The site on this CARD domain-containing protein from catfish (Siluroidei) poses a mixed chemical problem: its helices and loops set oily side chains beside charged and polar ones. A binder, here a nanobody, has to cover the former without stranding the latter.

Target sequence: METVRKNKVFLIDTLSADASIVLQHVQNDNIITRRDYNNLNQPNHTHEQIIIKLLDNVTNKGNDACHKFLQMLEKEELQEIFPQLKELFTPDHTSAERESRPAMAQATNQGKGD

Starting nanobody: QVQLQESGGGLVQAGGSLRLSCAASGTISDIFRMGWYRQAPGKEREFVATILLGGSTKYADSVKGRFTISRDNAKNTVYLQMNSLKPEDTAVYYCAVSEYIPGKDYYWGQGTQVTVSS

The two are predicted to dock like this:
Amino acid sequence: METVRKNKVFLIDTLSADASIVLQHVQNDNIITRRDYNNLNQPNHTHEQIIIKLLDNVTNKGNDACHKFLQMLEKEELQEIFPQLKELFTPDHTSAERESRPAMAQATNQGKGD
Amino acid sequence: QVQLQESGGGLVQAGGSLRLSCAASGTISDIFRMGWYRQAPGKEREFVATILLGGSTKYADSVKGRFTISRDNAKNTVYLQMNSLKPEDTAVYYCAVSEYIPGKDYYWGQGTQVTVSS
Repeated sequence: METVRKNKVFLIDTLSADASIVLQHVQNDNIITRRDYNNLNQPNHTHEQIIIKLLDNVTNKGNDACHKFLQMLEKEELQEIFPQLKELFTPDHTSAERESRPAMAQATNQGKGD
Repeated sequence: QVQLQESGGGLVQAGGSLRLSCAASGTISDIFRMGWYRQAPGKEREFVATILLGGSTKYADSVKGRFTISRDNAKNTVYLQMNSLKPEDTAVYYCAVSEYIPGKDYYWGQGTQVTVSS
């Protein structure tokens, strides 16, 4: 539950590209109920509004729901739809204090100093 | 804030096995990413294995099939089972962890020496 909360901005930015597919996966993985799905899947809400409400619903369900949600994000089929999720599996190459690039020729997220 | 304690290194004959452990302690929430890196003398630190909170793993090609990463979330501990060890696996092994879904803001352990003799 803390991991979802700490990463809420990243999750909203990433998943708002297609809230409908996210809802399908969270229902299929039994993270939310059919009733939750129906309440969240509102045609008059933006994808961002739907994702915000989904993250609140998952967080309120507790640690097990949050872990299932994070595990769902690890699926390859979601990486095809949400480009920022491709960075989940980019191993760090080197770094004492900063993000590193993978030694294998996979793309890294943007190199940045903070 | 977060302290990492590696253990399990040592000297082993080629073909042998070792199990590394790294326990995270301190002011800590859920750790999304845990991993192992290694550095041989005179070489750059290289990736060995990573495991995500949901259990997905990735390995360097040089260790795939021989090394297995696992984690115990209740203990905030990551393990590296190293089988069929080769002299080329000789290095200082570092654990690294991050609380973030993007691969950033890592905490690093002090390292544990693994030496594989022929």

Every structure and every effect on binding below is computed, not measured. Numbering runs sequentially along each chain rather than by an antibody scheme. Edits are always to the binder, and each mutant is built on the running best, initially the starting nanobody.

## Mutant 1

Would Ser29→Lys with Ile101→Ser be a gain or a loss for binding?

Result: A large predicted loss, with no reliable pose. In CDR1, Ser29 was hydrogen-bonded to target Lys6, which a lysine might repel. In CDR3, Ile101 lay against target Asn7, Phe10, Leu11 and Leu88, a mostly oily patch that serine would cover poorly. Either edit could be responsible.

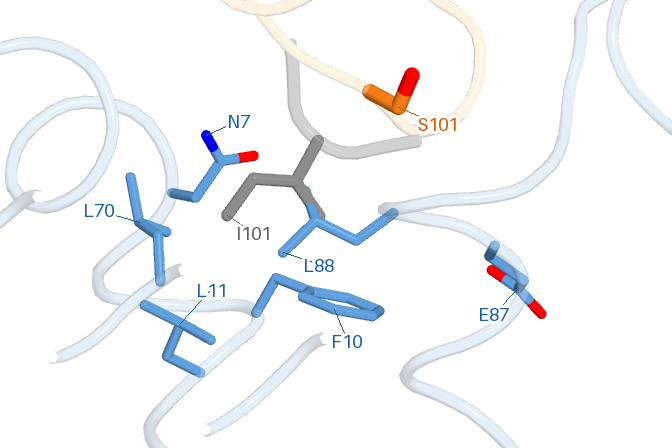
Ile101→Ser near target Asn7, Phe10, Leu11 and Leu88, with the old side chain gray, the new one orange and target residues blue. These views use one predicted model apiece and draw its polar contacts as dashes; the text follows the consensus of the predictions, so the two can differ.

## Mutant 2

Would the Gly54→Arg, Tyr100→Met variant outcompete the running best?

Result: No, it is predicted to lose badly, and its placement is uncertain. The backbone of Gly54, in CDR2, bonded to target Gln71 and Glu74, an approach that arginine may crowd. Tyr100 only grazed target Lys6 and Asn7, but the two effects cannot be separated.

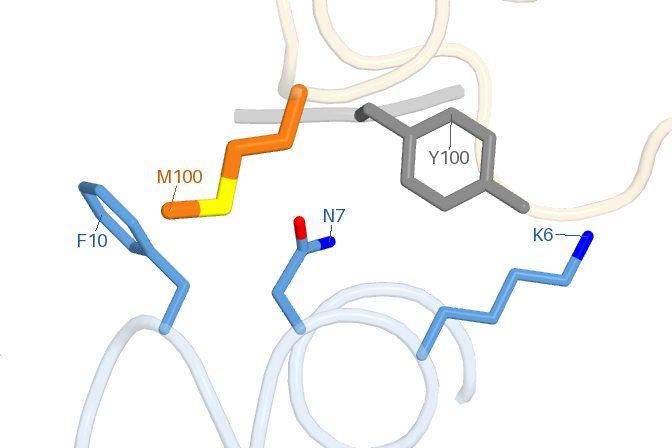
Tyr100→Met, overlaid on the earlier pose, near target Lys6, Asn7 and Phe10.

## Mutant 3

What happens to binding when the binder carries Glu99→Trp and Ile101→Tyr?

Result: Predicted binding deteriorates. In a shifted pose, Trp99 rests against target Glu2 and Lys6 but cannot reproduce glutamate's salt bridge to Lys6. Tyr101 keeps only target Leu88 among isoleucine's partners, suggesting that its ring fits the patch poorly.

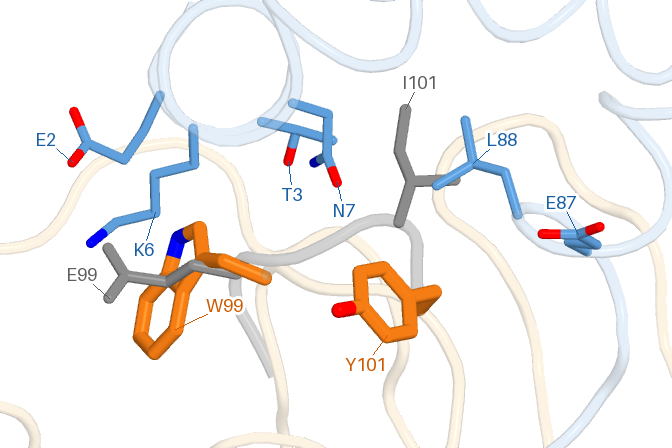
Ile101→Tyr and Glu99→Trp, with the old binder overlaid on the new pose, near target Glu2, Lys6, Asn7 and Leu88.

## Mutant 4

Do Ile101→Leu and Pro102→Glu do anything to binding at all?

Result: Yes, they are predicted to strengthen it, and both enter the running best. Leu101 retains isoleucine's contacts, including a backbone hydrogen bond to target Asn7, and also reaches target Leu70. Glu102 touches target Phe10 as proline did, though it brings like charge near target Glu87. A fuller hydrophobic fit is plausible, but neither edit is tested alone.

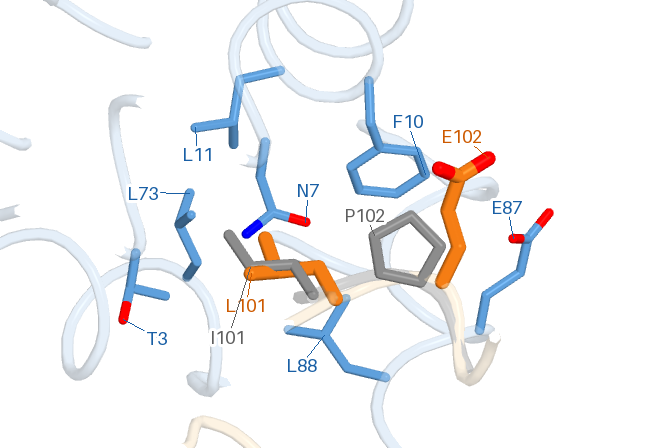
Ile101→Leu and Pro102→Glu, with the old binder overlaid on the new pose, near target Phe10, Leu11, Glu87 and Leu88.

## Mutant 5

Does the Ser29→Tyr, Glu99→Leu version bind better than the running best?

Result: No, predicted binding declines sharply, and no dependable pose emerges. Leucine cannot replace the salt bridge from Glu99 to target Lys6. Ser29 only brushed that lysine, but a bulky tyrosine could add trouble of its own.

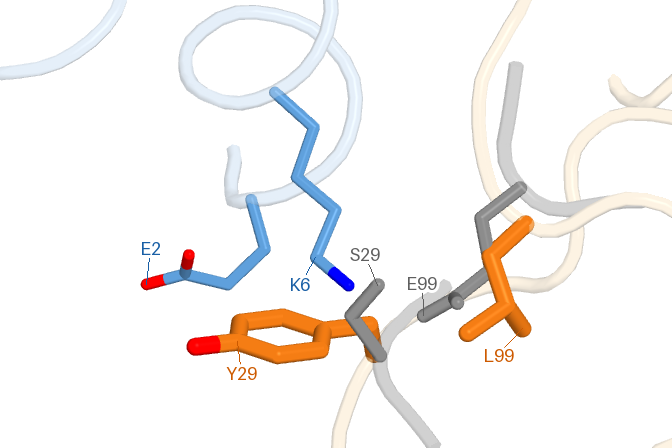
Glu99→Leu and Ser29→Tyr, overlaid on the earlier pose, near target Glu2 and Lys6.

## Mutant 6

Would Leu101→Lys be a gain or a loss?

Result: A large predicted loss, leaving the complex unsettled. Leu101 nestled among target Phe10, Leu11, Leu70 and Leu88. Burying a charge there would mean stripping away its water with little in return, the likely cost of this single edit.

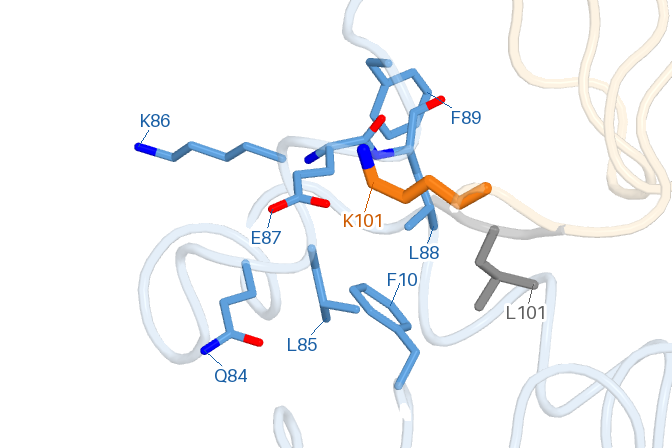
Leu101→Lys, overlaid on the earlier pose, near target Phe10, Glu87, Leu88 and Phe89.

## Mutant 7

Would the Leu101→Pro variant outcompete the running best?

Result: No, it is expected to fall far behind, with no trustworthy pose. Proline is nonpolar, but it has less reach than leucine, constrains the loop and lacks a backbone NH. It may therefore spoil both the oily fit and the backbone bond to target Asn7.

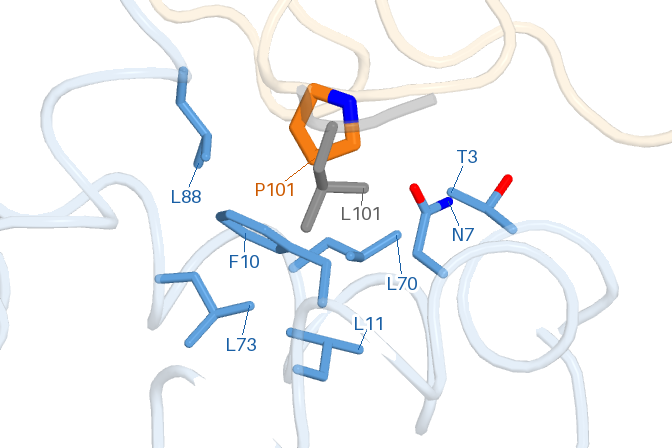
Leu101→Pro, overlaid on the earlier pose, near target Asn7, Phe10, Leu11 and Leu88.

## Mutant 8

What happens when the binder carries Leu52→Glu?

Result: Predicted binding deteriorates greatly. In CDR2, Leu52 lay against target Glu74, Leu88 and Phe89; glutamate keeps only Phe89. The pose shifts, and binder Phe32 also leaves target Leu88. An acid probably suits neither the oily residues nor the neighboring negative charge.

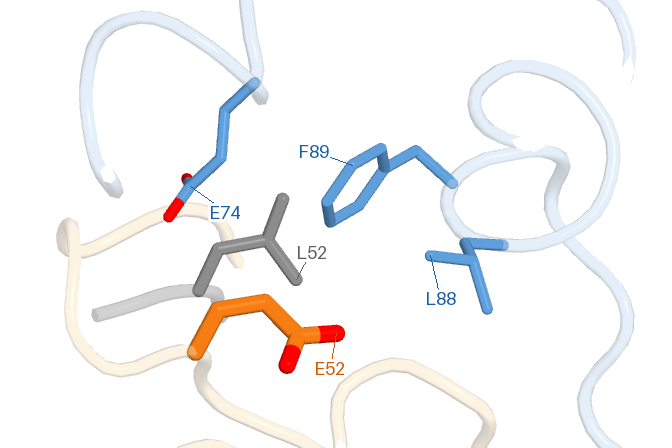
Leu52→Glu near target Glu74, Leu88 and Phe89.

## Mutant 9

Does Leu52→Gly do anything to binding?

Result: Yes, it is predicted to weaken it. Glycine loses target Leu88 and scarcely reaches target Glu74 and Phe89. The setback is smaller than with glutamate, suggesting that leaving this spot empty costs less than putting an acid in it.

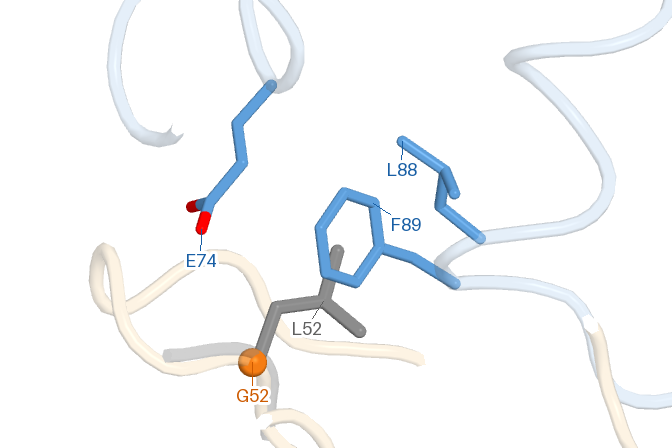
Leu52→Gly near target Glu74, Leu88 and Phe89.

## Mutant 10

Does the Phe32→Trp, Ser56→Gly version improve on the running best?

Result: No, predicted binding declines. In CDR1, Trp32 keeps phenylalanine's contacts with target Thr3 and Leu88 and adds target Leu70 and Glu74. In CDR2, Gly56 retains a backbone bond to Glu74 but loses serine's side-chain bond to it, along with contact with target Phe89. That loss may outweigh the added surface, or the larger ring may itself fit badly.

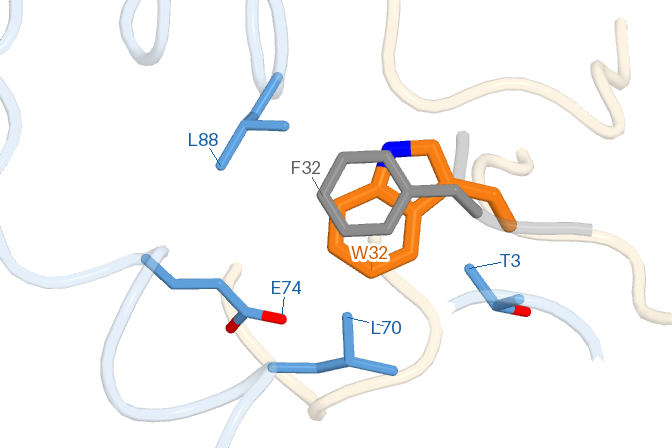
Phe32→Trp near target Thr3, Leu70, Glu74 and Leu88.

## Mutant 11

Would Lys58→Leu with Lys104→Met be a gain or a loss?

Result: Neither, by prediction, so the running best stands. Lys58, in CDR2, bonded to the backbone of target Phe89 and touched target Pro91. Leucine instead leans on target Phe89 and Thr90 in a shifted pose, perhaps an even trade. Position 104 has no lasting target contact with either side chain.

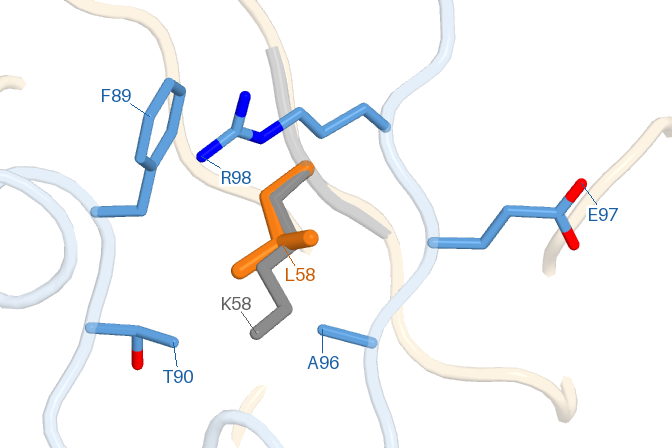
Lys58→Leu, with the old binder overlaid on the new pose, near target Phe89 and Thr90.

## Mutant 12

Would the Gly103→Ser variant outcompete the running best?

Result: Yes, it is predicted to, and the edit is kept. This CDR3 glycine hardly reached target Asp92. Serine bonds through its backbone to target Glu87, rests against target Thr90 and hydrogen-bonds to that residue's backbone. Binder Glu102 also gains contact with Glu87. A small hydroxyl side chain seems well matched to the loop's exposed polar groups.

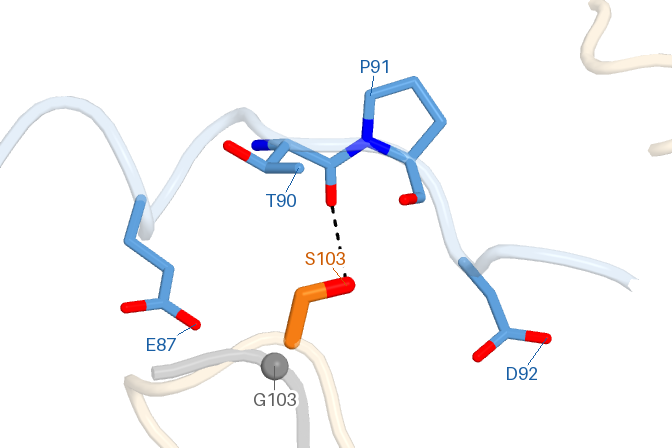
Gly103→Ser near target Glu87, Thr90, Pro91 and Asp92.

## Mutant 13

What happens when the binder carries Glu102→Phe?

Result: Predicted binding deteriorates steeply. Phenylalanine touches target Phe10 and Glu87, as glutamate did, and removes the like-charge pairing. However, the pose shifts: binder Ser103 loses its hold on target Glu87 and Thr90, and binder Tyr37 loses a bond to the backbone of target Asp92. The ring may displace its neighbors.

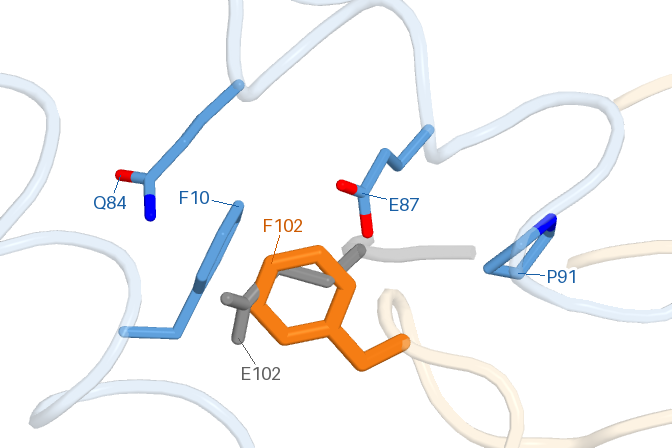
Glu102→Phe near target Phe10, Gln84, Glu87 and Pro91.

## Mutant 14

Do Leu53→Phe and Leu101→Ile do anything to binding?

Result: Yes, they are predicted to weaken it. In CDR2, Phe53 presses on target His67 and Leu70, which leucine only skimmed. Ile101 gives up Leu70, however, and binder residues 102 and 103 lose contacts with target Glu87. This fits a preference for leucine at 101 without proving it.

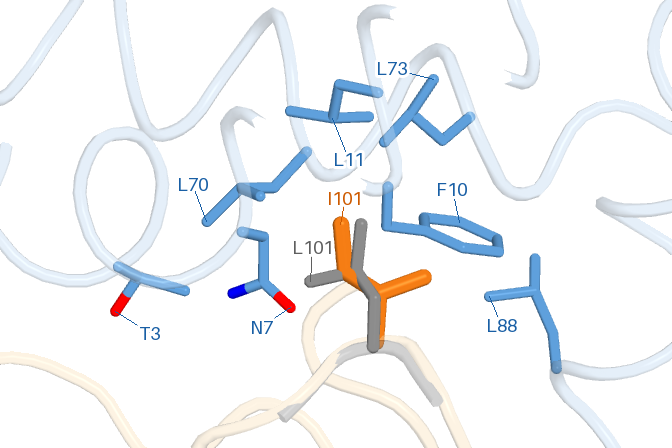
Leu101→Ile near target Phe10, Leu11, Leu70 and Leu88.

## Mutant 15

Does the Asp105→Leu version bind better than the running best?

Result: No, predicted binding declines. This CDR3 aspartate was only faintly in touch with target Arg101, whereas leucine settles against target Glu99. Meanwhile, binder Glu102 and Ser103 lose contacts with target Glu87, and Ser103 no longer rests on target Thr90. The cost may be indirect, through the shape of CDR3.

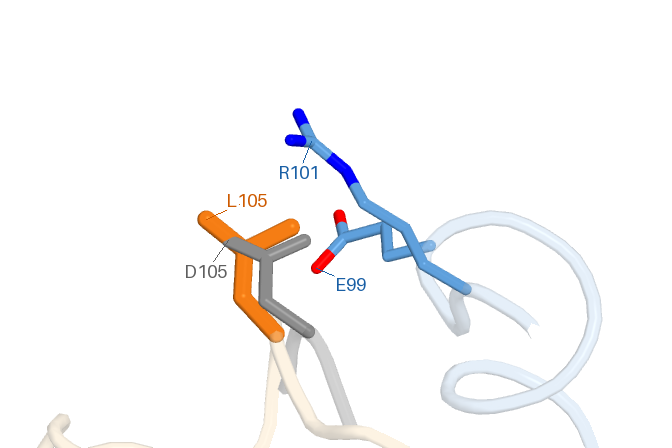
Asp105→Leu near target Glu99 and Arg101.

## Mutant 16

Would Asp30→Ile be a gain or a loss?

Result: A predicted gain, and it is carried forward. This CDR1 aspartate hydrogen-bonded to target Thr3. Isoleucine bonds to Thr3 through its backbone while its side chain meets target Thr3, Cys66, His67 and Leu70. The pose shifts, bringing binder Phe32 onto Leu70 and binder Leu53 onto target Gln71, though some other contacts lapse. Covering more nonpolar surface while retaining a hydrogen bond probably explains the gain.

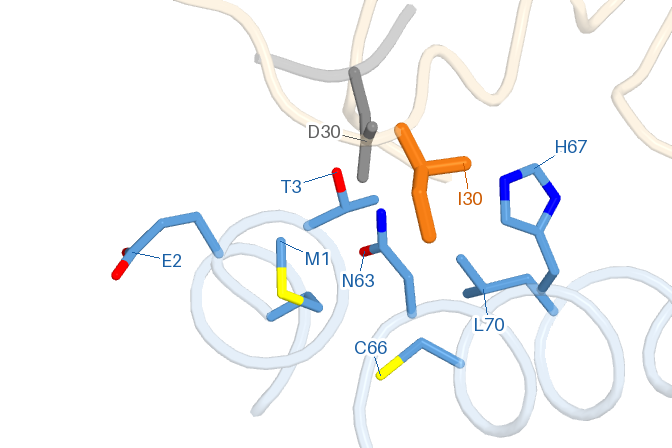
Asp30→Ile near target Thr3, Cys66, His67 and Leu70.

## Mutant 17

Would the Ser103→Val, Tyr107→Ala variant outcompete the running best?

Result: Plausibly not; they are predicted to be evenly matched, and neither edit is kept. Ser103 by now touches target Pro91 and Asp92 and bonds to the latter's backbone. Valine keeps only Pro91 as the pose shifts, and position 107 stays out of steady contact. The contacts do not explain why losing the bond costs nothing evident.

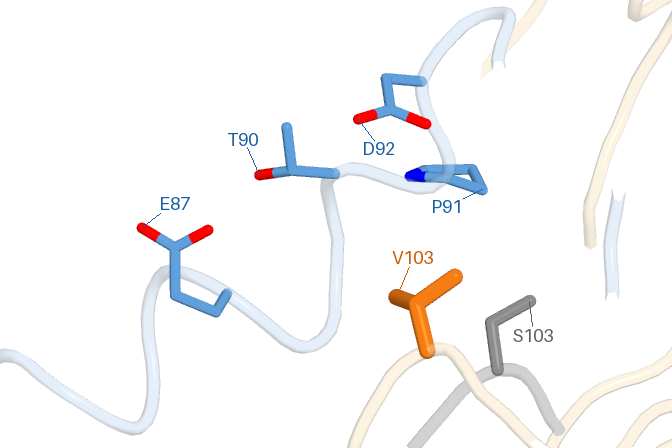
Ser103→Val near target Glu87, Thr90, Pro91 and Asp92.

## What this target wants

The best design overall is mutant 16, carrying Asp30→Ile, Ile101→Leu, Pro102→Glu and Gly103→Ser. Its interface is confidently modelled, and it is predicted to bind far better than the starting nanobody.

Final nanobody: QVQLQESGGGLVQAGGSLRLSCAASGTISIIFRMGWYRQAPGKEREFVATILLGGSTKYADSVKGRFTISRDNAKNTVYLQMNSLKPEDTAVYYCAVSEYLESKDYYWGQGTQVTVSS

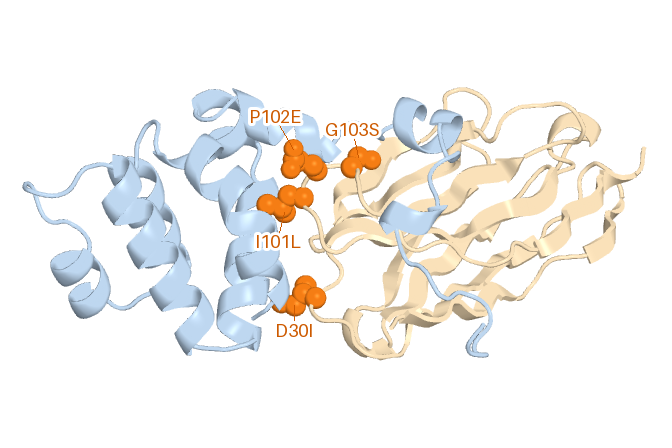
The final complex, with the target pale blue, the binder pale orange and side chains that differ from the start shown as orange spheres.

The predictions favor aliphatic side chains at three binder positions: leucine at 101 against target Phe10, Leu11 and Leu88; leucine at 52 against target Leu88 and Phe89; and isoleucine at 30 against target Cys66, His67 and Leu70.

Around these, the favored designs keep polar links: binder Glu99 to target Lys6, the backbone of binder 101 to target Asn7, and binder Gly54 and Ser56 to target Glu74. Those residues are changed only alongside others, so their individual worth is less certain. At binder 103, serine is favored over glycine, though its hydroxyl may be dispensable.

The predictions argue against lysine or proline at binder 101, an acid or a missing side chain at 52, phenylalanine at 102 and leucine at 105. The last two show that a hydrophobic edit can disturb neighboring contacts, so extra oily surface is favored only where the target has a place for it.